The target was a PfkB domain-containing carbohydrate kinase protein from Thermodesulfobacteriota, of which the sequence below may be a single domain. The site spanned helices, strands and their adjoining loops, with a patch of nonpolar side chains lying among charged ones. The binder was a 67-residue minibinder that met this surface with four strands.

Target sequence: MRVVGSGALNLDFFYQIEDLRLLKCAKGLTPGGEVWGSRKEFDALREELEQKGHFIAQSGGGSAANTIFALKLWGFETGFIGIVGADEEGDTILAELEGTDLSRVIRQGYSACCLIIIDAQKDRAIFVSPHSEEAKLASFSCKTSSDEWLHLSSLITNEGFYFHDKLKQNHSGISSIDPGEIYAQRGFAALKNFFRKAKIVFLTSQELEKLKVAPEDIAALGPELFLKRGEKGALLFNSQVKNIPPETPPKIVDNTGAGDVFDAGVIAGVLSGLSKEKAGKLGAAMAALSLRDYGRRGYPEREEFLNQLKEASYD

Starting binder sequence: SNSIFVRVPYEGKIISIWVFKFKGKYYMFIIIREGDDVDNEHIELTEEEYKEYFALLEEIEEEQKRQ

This is the structural model for those sequences.
């Protein structure tokens, strides 16, 4: 079974700087904050960071893309549906996904990019330059197979949201969704059709708060729910409420994408015949390992995945 | 309904509380937000505690509507 993701396809750039106040192009960015800007503003800030800061790493990003990257790395058949720019950043994004079926990815405009800026206190500040033409997805005619597992995460535009609504409506196979903050902010009523007939819904505690509903309200629509709680692990809502204990990470460098690796571990576990409780434990183990380096560089390798799958399958 | 949610500002924090039934058992979820810091807890309730906390949250929700 192929797992097909859809959501943002972005490129993340990690920089270190002594103090954010050194940056004239930061557009009011503060420690722990996030601002959005044009590609022109992004390029100006990045040039300033090259002069005044220290480049750490770059890594492909986007929630569903991270999940698909992990699954591909572990040897699963994967695909992706989305949009990247007709630019060098788009080339880089797609090169990291080599081996994934990218036949349903549009090349147009400027790619989505993020600057992740770490100051001397280890606080993170994020500058987001969204894809310049995500709205073009509204006119994209795209099909999925009943043999594909469709995994959704947020896009940012109304057109992107409607594209996902149509994609889900027309999909006859297994689906899952990790809506993220952007889709959670649209509210529970807007997300009902994504939850209905889904196999799994992934949420953080913060996203559940934004939806202002109980887990029972989501479960009543059919899916099983993983509620991700960061350092407290996760809860699984299926036949009852089950605790998924956290795993102690062996090394902590960067937690970017840890939730997306959790999702990948759950999907991989289910495809490997595990119960959802055991799949959740596998997801927690994979997420813990992913913290060891910046971005996708820390993701568990296939051998590490196979070892943890064997441990999760034990009795 | 078998669930209730309230959000309460308290001493510089925002406290979100759910009381709900799920598959024949009763639960309370609590999320405490203070700036960027988020803490959360879950507690399995007896049926008696569920009824008590549900009624308490209904009173809080009703009081918030009067404002």
């Amino acid at each position: 079974m192929r797992v097909v993701g859809s959501g943002a396809l972005n490129l993340d750039f990690f920089y270190q700087i002594e103090d954010l106040r050194l940056l004239k192009c930061a557009k009011g960015l503060t420690p722990g904050g996030e601002v959005w800007g044009s590609r022109k503003e992004f390029d100006a800030l990045r040039e300033e960071l090259e002069q005044k800061g220290h480049f750490i790493a770059q890594s492909g990003g986007g929630s569903a893309a991270n999940t698909i990257f992990a699954l591909k790395l572990w040897g699963f058949e994967t695909g992706f549906i989305g949009i990247v720019g007709a630019d060098e950043e788009g080339d880089t994004i797609l090169a990291e996904l080599e081996g994934t079926d990218l036949s349903r990815v549009i090349r147009q405009g400027y790619s989505a990019c993020c600057l992740i800026i770490i100051d001397a206190q280890k606080d993170r500040a994020i500058f987001v330059s969204p894809h310049s033409e995500e709205a073009k997805l509204a006119s994209f005619s795209c099909k999925t197979s009943s043999d594909e597992w469709l995994h959704l995460s947020s896009l940012i535009t109304n057109e992107g949201f409607y594209f996902h609504d149509k994609l889900k409506q027309n999909h006859s196979g297994i689906s899952s969704i990790d809506p993220g903050e952007i889709y959670a902010q649209r509210g529970f009523a807007a997300l009902k059709n994504f939850f209905r007939k889904a196999k799994i819904v992934f949420l953080t505690s913060q996203e559940l708060e934004k939806l202002k509903v109980a887990p029972e309200d989501i479960a009543a629509l059919g899916p099983e729910l993983f509620l991700k709680r960061g350092e407290k692990g996760a809860l699984l809502f299926n036949s009852q409420v089950k605790n998924i204990p956290p795993e102690t990470p062996p090394k902590i460098v960067d937690n970017t994408g840890a939730g997306d690796v959790f999702d990948a571990g759950v999907i991989a576990g289910v495809l490997s015949g595990l119960s959802k409780e055991k799949a959740g434990k596998l997801g927690a183990a994979m997420a813990a390992l992913s913290l060891r380096d910046y971005g996708r560089r820390g993701y568990p390798e296939r051998e590490e995945f196979l070892n943890q799958l064997k441990e999760a399958s034990y009795d | 309904s078998n669930s209730i949610f309230v959000r309460v500002p308290y001493e510089g924090k925002i406290i979100s509380i759910w009381v709900f039934k799920f598959k024949g058992k009763y639960y309370m979820f609590i999320i405490i937000r203070e700036g960027d810091d988020v803490d959360n807890e879950h507690i399995e309730l007896t049926e008696e505690e569920y009824k008590e906390y549900f009624a308490l949250l209904e009173e809080i929700e009703e009081e918030q509507k009067r404002q």

All structures and outcomes here were computed rather than measured, and may not reflect real binding. Each trial made one swap in the working design, meaning the best-ranked binder up to that point, and was judged against it.

## Trial 1: F22N

Binder F22, on the second strand, lay against target E216, A219, F237, N238, Q240 and V241. With asparagine swapped in, the binder ended up weaker in the prediction, and F22 stayed. The variant could not be placed reliably, but a small amide would probably cover much less of this broad patch than the ring had.

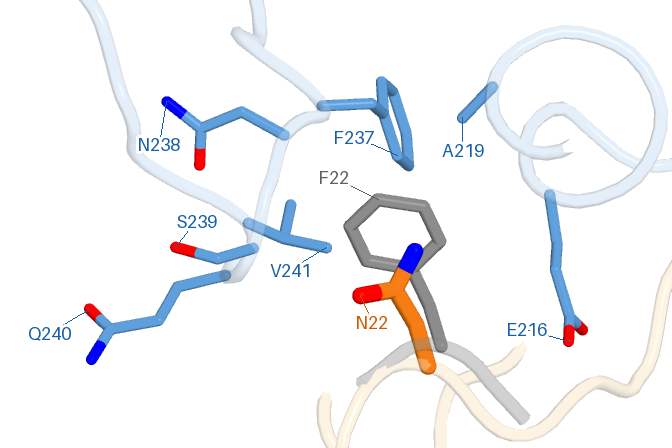
F22N, with the old side chain in gray, the new one in orange and target residues, including E216, F237 and V241, in blue. Each close-up shows one of several predicted models, with close polar atoms joined by dashes; some don't hold up in repeat predictions, and the text doesn't count them.

## Trial 2: F5L

On the binder's first strand, F5 rested against a single target residue, K212. The leucine swap was flagged as a possible loss of affinity and was dropped. There was no trustworthy pose to inspect, though a flat ring may suit lysine's long side chain better than a branched aliphatic group does.

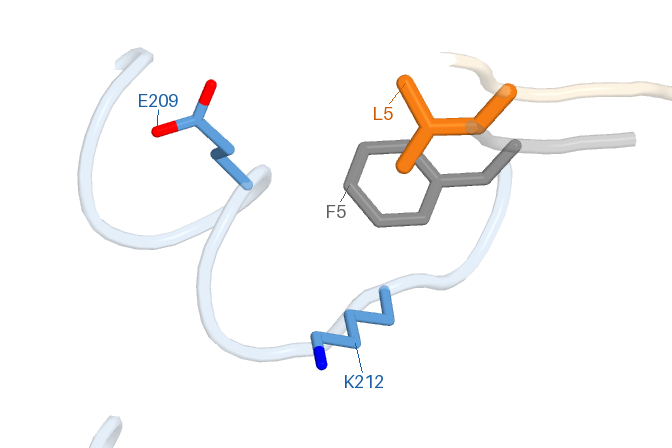
F5L beside target E209 and K212.

## Trial 3: F22Y

This swap added a hydroxyl to binder F22, the ring lying among target A219, F237, V241 and their neighbours. Incorporating it was predicted to reduce affinity sharply, so phenylalanine remained. The tyrosine's contacts were uncertain. The site may have lacked either room for the hydroxyl or a partner to hydrogen bond with it.

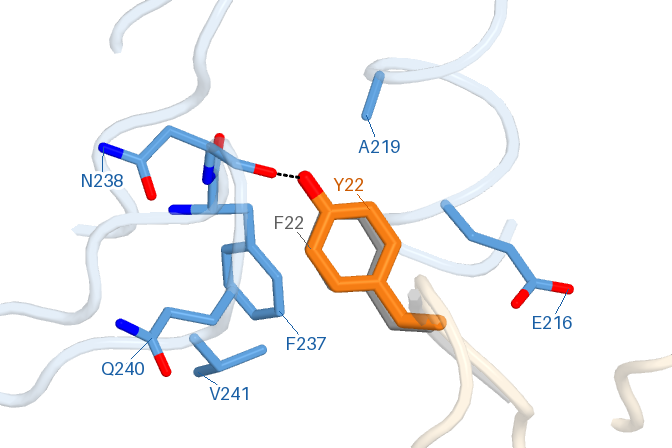
F22Y among target E216, A219, F237, N238, Q240 and V241.

## Trial 4: F5A

Alanine cut binder F5, the ring against target K212, back to a methyl group. The predicted outcome was a loss of affinity, and the working design stood. No dependable binding geometry emerged, but the result agreed with the leucine trial in suggesting that the ring itself was useful.

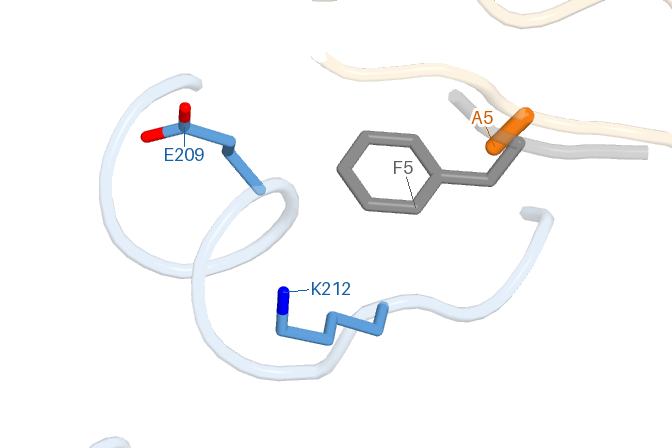
F5A with target E209 and K212.

## Trial 5: K23I

Binder K23 sat in the loop after the second strand and touched target S239. Isoleucine there weakened the modelled binding and was not kept. Its placement was too uncertain to explain why. A stiff, beta-branched hydrophobe could be a poor match both for the loop's backbone and for a polar neighbour.

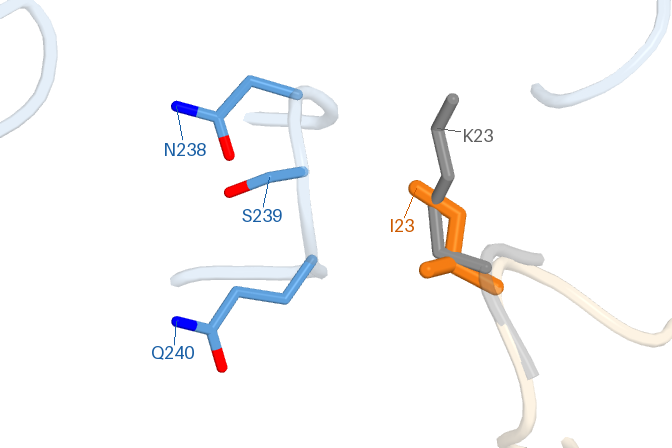
K23I near target N238, S239 and Q240.

## Trial 6: I31E

Binder I31, on the third strand, leaned on target S205. With glutamate in its place, the binder came out far weaker in the calculation, so I31 was retained. The variant had no convincing pose. Plausibly it lost nonpolar packing while bringing a negative charge close to target E209.

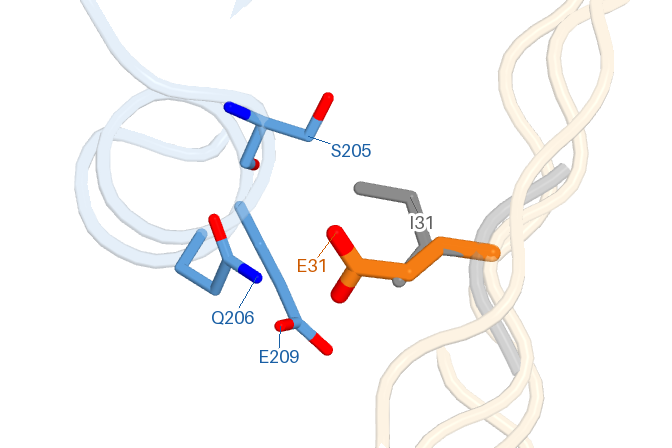
I31E, with the variant laid onto the earlier design's pose, beside target S205, Q206 and E209.

## Trial 7: S16K

On the second strand, binder S16 sat against target E209 and hydrogen bonded to it. The lysine swap was flagged for a large predicted loss of affinity and was set aside. Its contacts could not be assigned with confidence. Although the charges were complementary, lysine may simply have been too long for a spot where serine already reached the glutamate.

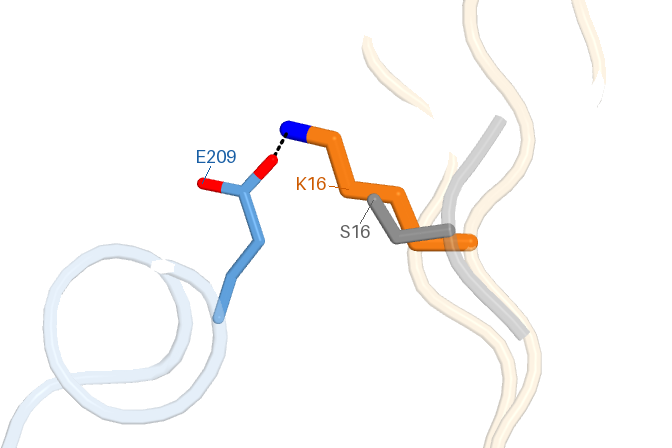
S16K next to target E209.

## Trial 8: F22L

Leucine offered a nonaromatic hydrophobe in place of binder F22, whose contacts ran from target E216 and A219 across to F237 and V241. Incorporating it was expected to cut affinity heavily, and F22 stayed again. No reliable pose was obtained. Since leucine and tyrosine both fared worse than asparagine, the preference probably reflected phenylalanine's particular shape more than hydrophobicity or aromaticity alone.

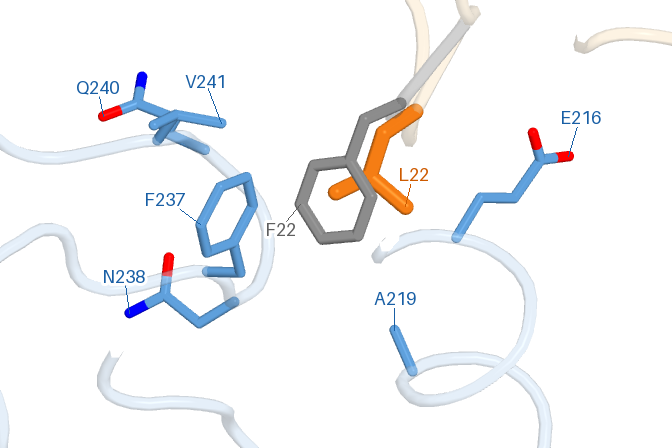
F22L with surrounding target residues, including A219, F237 and V241.

## Trial 9: R7V

Binder R7, on the first strand, formed a salt bridge with target E209 but also lay near the like charge of target K212. For valine, the computed outcome was lower affinity, and arginine was kept. The variant's position on the target was unresolved, but losing the salt bridge may have cost more than relieving the repulsion saved.

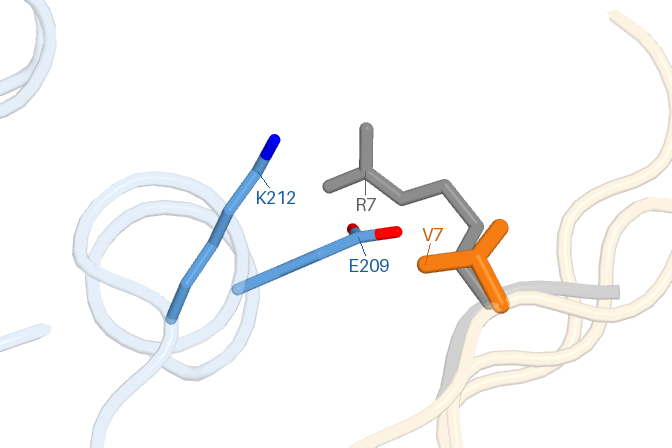
R7V alongside target E209 and K212.

## Trial 10: N40D

Binder N40, on the fourth strand, contacted target R229 and made a backbone hydrogen bond to target K232. Aspartate at this position strengthened predicted binding, and N40D entered the working design.

D40 kept the backbone bond, formed a salt bridge with R229 and added a hydrogen bond to target S205. Meanwhile, binder H42 lost its hydrogen bond to R229. The trade was probably worthwhile because a side chain of nearly the same shape now carried a charge complementary to this basic part of the site.

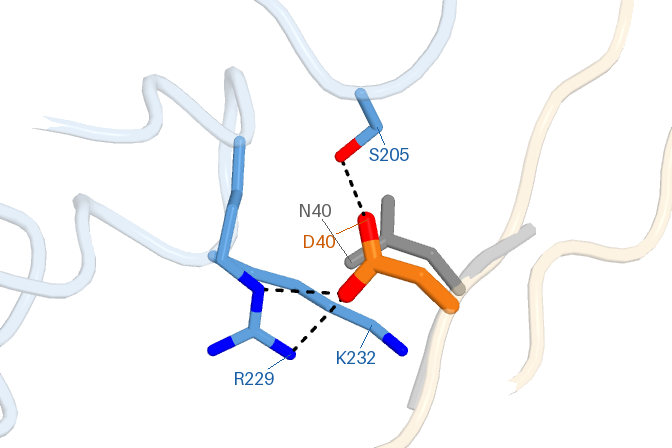
N40D with target S205, R229 and K232.

## Trial 11: F5D

This trial put a negative charge at binder F5, where the ring had rested on target K212. With aspartate swapped in, the design was predicted to bind more weakly, so it went no further.

D5 made only glancing contact with K212 and formed no salt bridge, although binder D40 gained a backbone hydrogen bond to target R229. Taken with leucine and alanine, this suggested that the lysine was better served by a broad aromatic surface than by a smaller group, even an oppositely charged one.

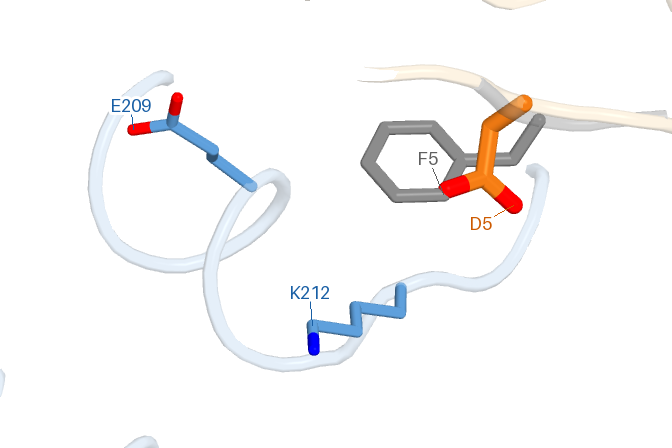
F5D near target E209 and K212.

## Trial 12: F29Y

In the working design, binder F29 on the third strand nestled against target L208, L227 and L235. The tyrosine swap was flagged as a possible affinity gain and was carried forward with N40D.

Y29 still touched L208 and L227, gave up L235 and hydrogen bonded to target S205. Elsewhere, binder D40 gained a salt bridge to target K232 as binder E41 lost its own, and binder H42 picked up target V241. The likely advantage was a hydroxyl that found a polar partner while the ring stayed among leucines, though the neighbouring shifts may have contributed.

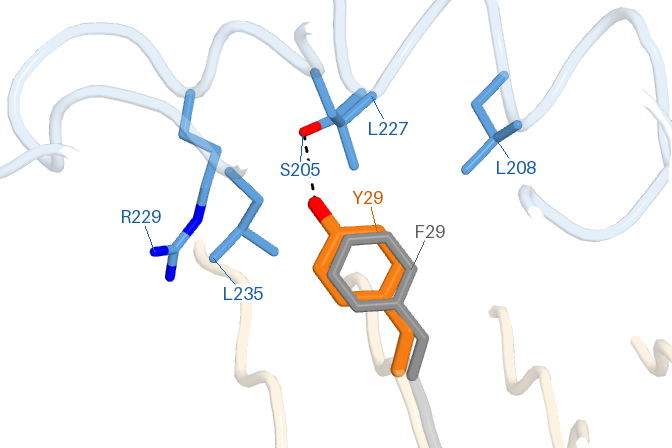
F29Y among target S205, L208, L227, R229 and L235.

## Trial 13: H42F

By now binder H42, on the fourth strand, touched target L235 and V241 and no longer hydrogen bonded to target R229. Incorporating phenylalanine was predicted to boost affinity greatly, and H42F joined the working design.

F42 kept both contacts and also reached target F237, while binder D40 lost its hydrogen bond to target S205. A polar imidazole had been facing nonpolar partners, and the larger, more hydrophobic ring presumably matched them better.

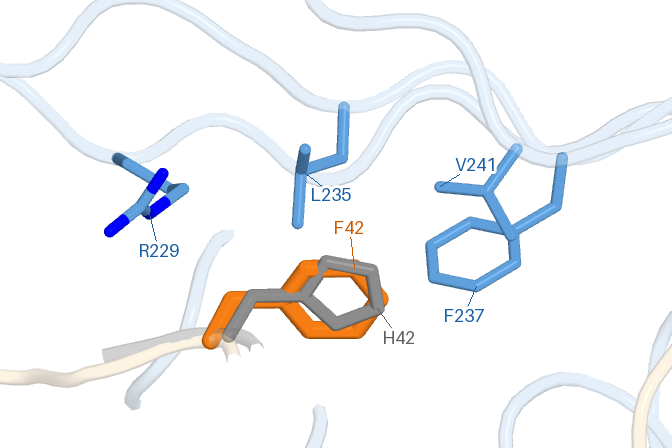
H42F with target R229, L235, F237 and V241.

## Trial 14: R33K

Binder R33, on the third strand, made a salt bridge with target E209. For lysine, the predicted outcome was essentially unchanged affinity, and the working design kept arginine. K33 preserved the salt bridge, although binder I31 lost a contact with E209. The positive charge seemed to matter more than which of the two side chains supplied it.

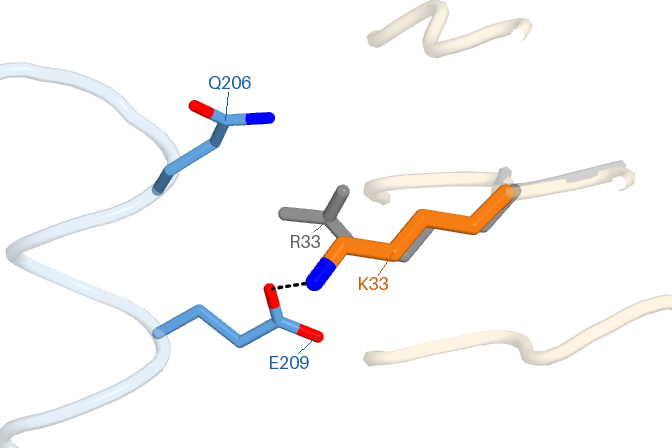
R33K beside target Q206 and E209.

## The final design and what the target wants

The best design combined N40D+F29Y+H42F. It ranked far above the start in predicted binding, and its interface was modelled with confidence.

Final binder sequence: SNSIFVRVPYEGKIISIWVFKFKGKYYMYIIIREGDDVDDEFIELTEEEYKEYFALLEEIEEEQKRQ

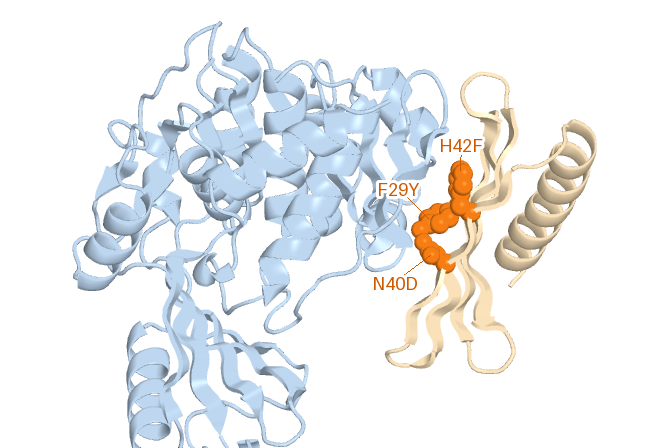
The whole final complex, with the target in pale blue, the binder in pale orange and the side chains that differ from the start as orange spheres.

The predictions favored an aromatic binder face over the target's nonpolar patch. Binder W18, F20 and Y27 contributed to that face but were never varied. Phenylalanine was preferred at binder positions 22 and 42, both against target F237 and V241, and at position 5, against target K212. Tyrosine was preferred at binder position 29, where it could hydrogen bond to target S205.

Around those rings, the predictions favored complementary charge on side chains of suitable length. Binder D39 and D40 paired with target K232, and D40 also with target R229. Target E209 was met by a small hydrogen-bonding serine at binder position 16 and by either arginine or lysine at 33. Arginine also outranked valine at binder position 7, although its salt bridge was absent from the final model.

On the binder, the predictions argued against shrinking F5, replacing F22 even with a close relative, and putting lysine at 16, isoleucine at 23 or glutamate at 31. An opposite charge nearby was not enough to justify a swap. The favored changes roughly preserved a side chain's shape while matching its chemistry more closely to the target surface it faced.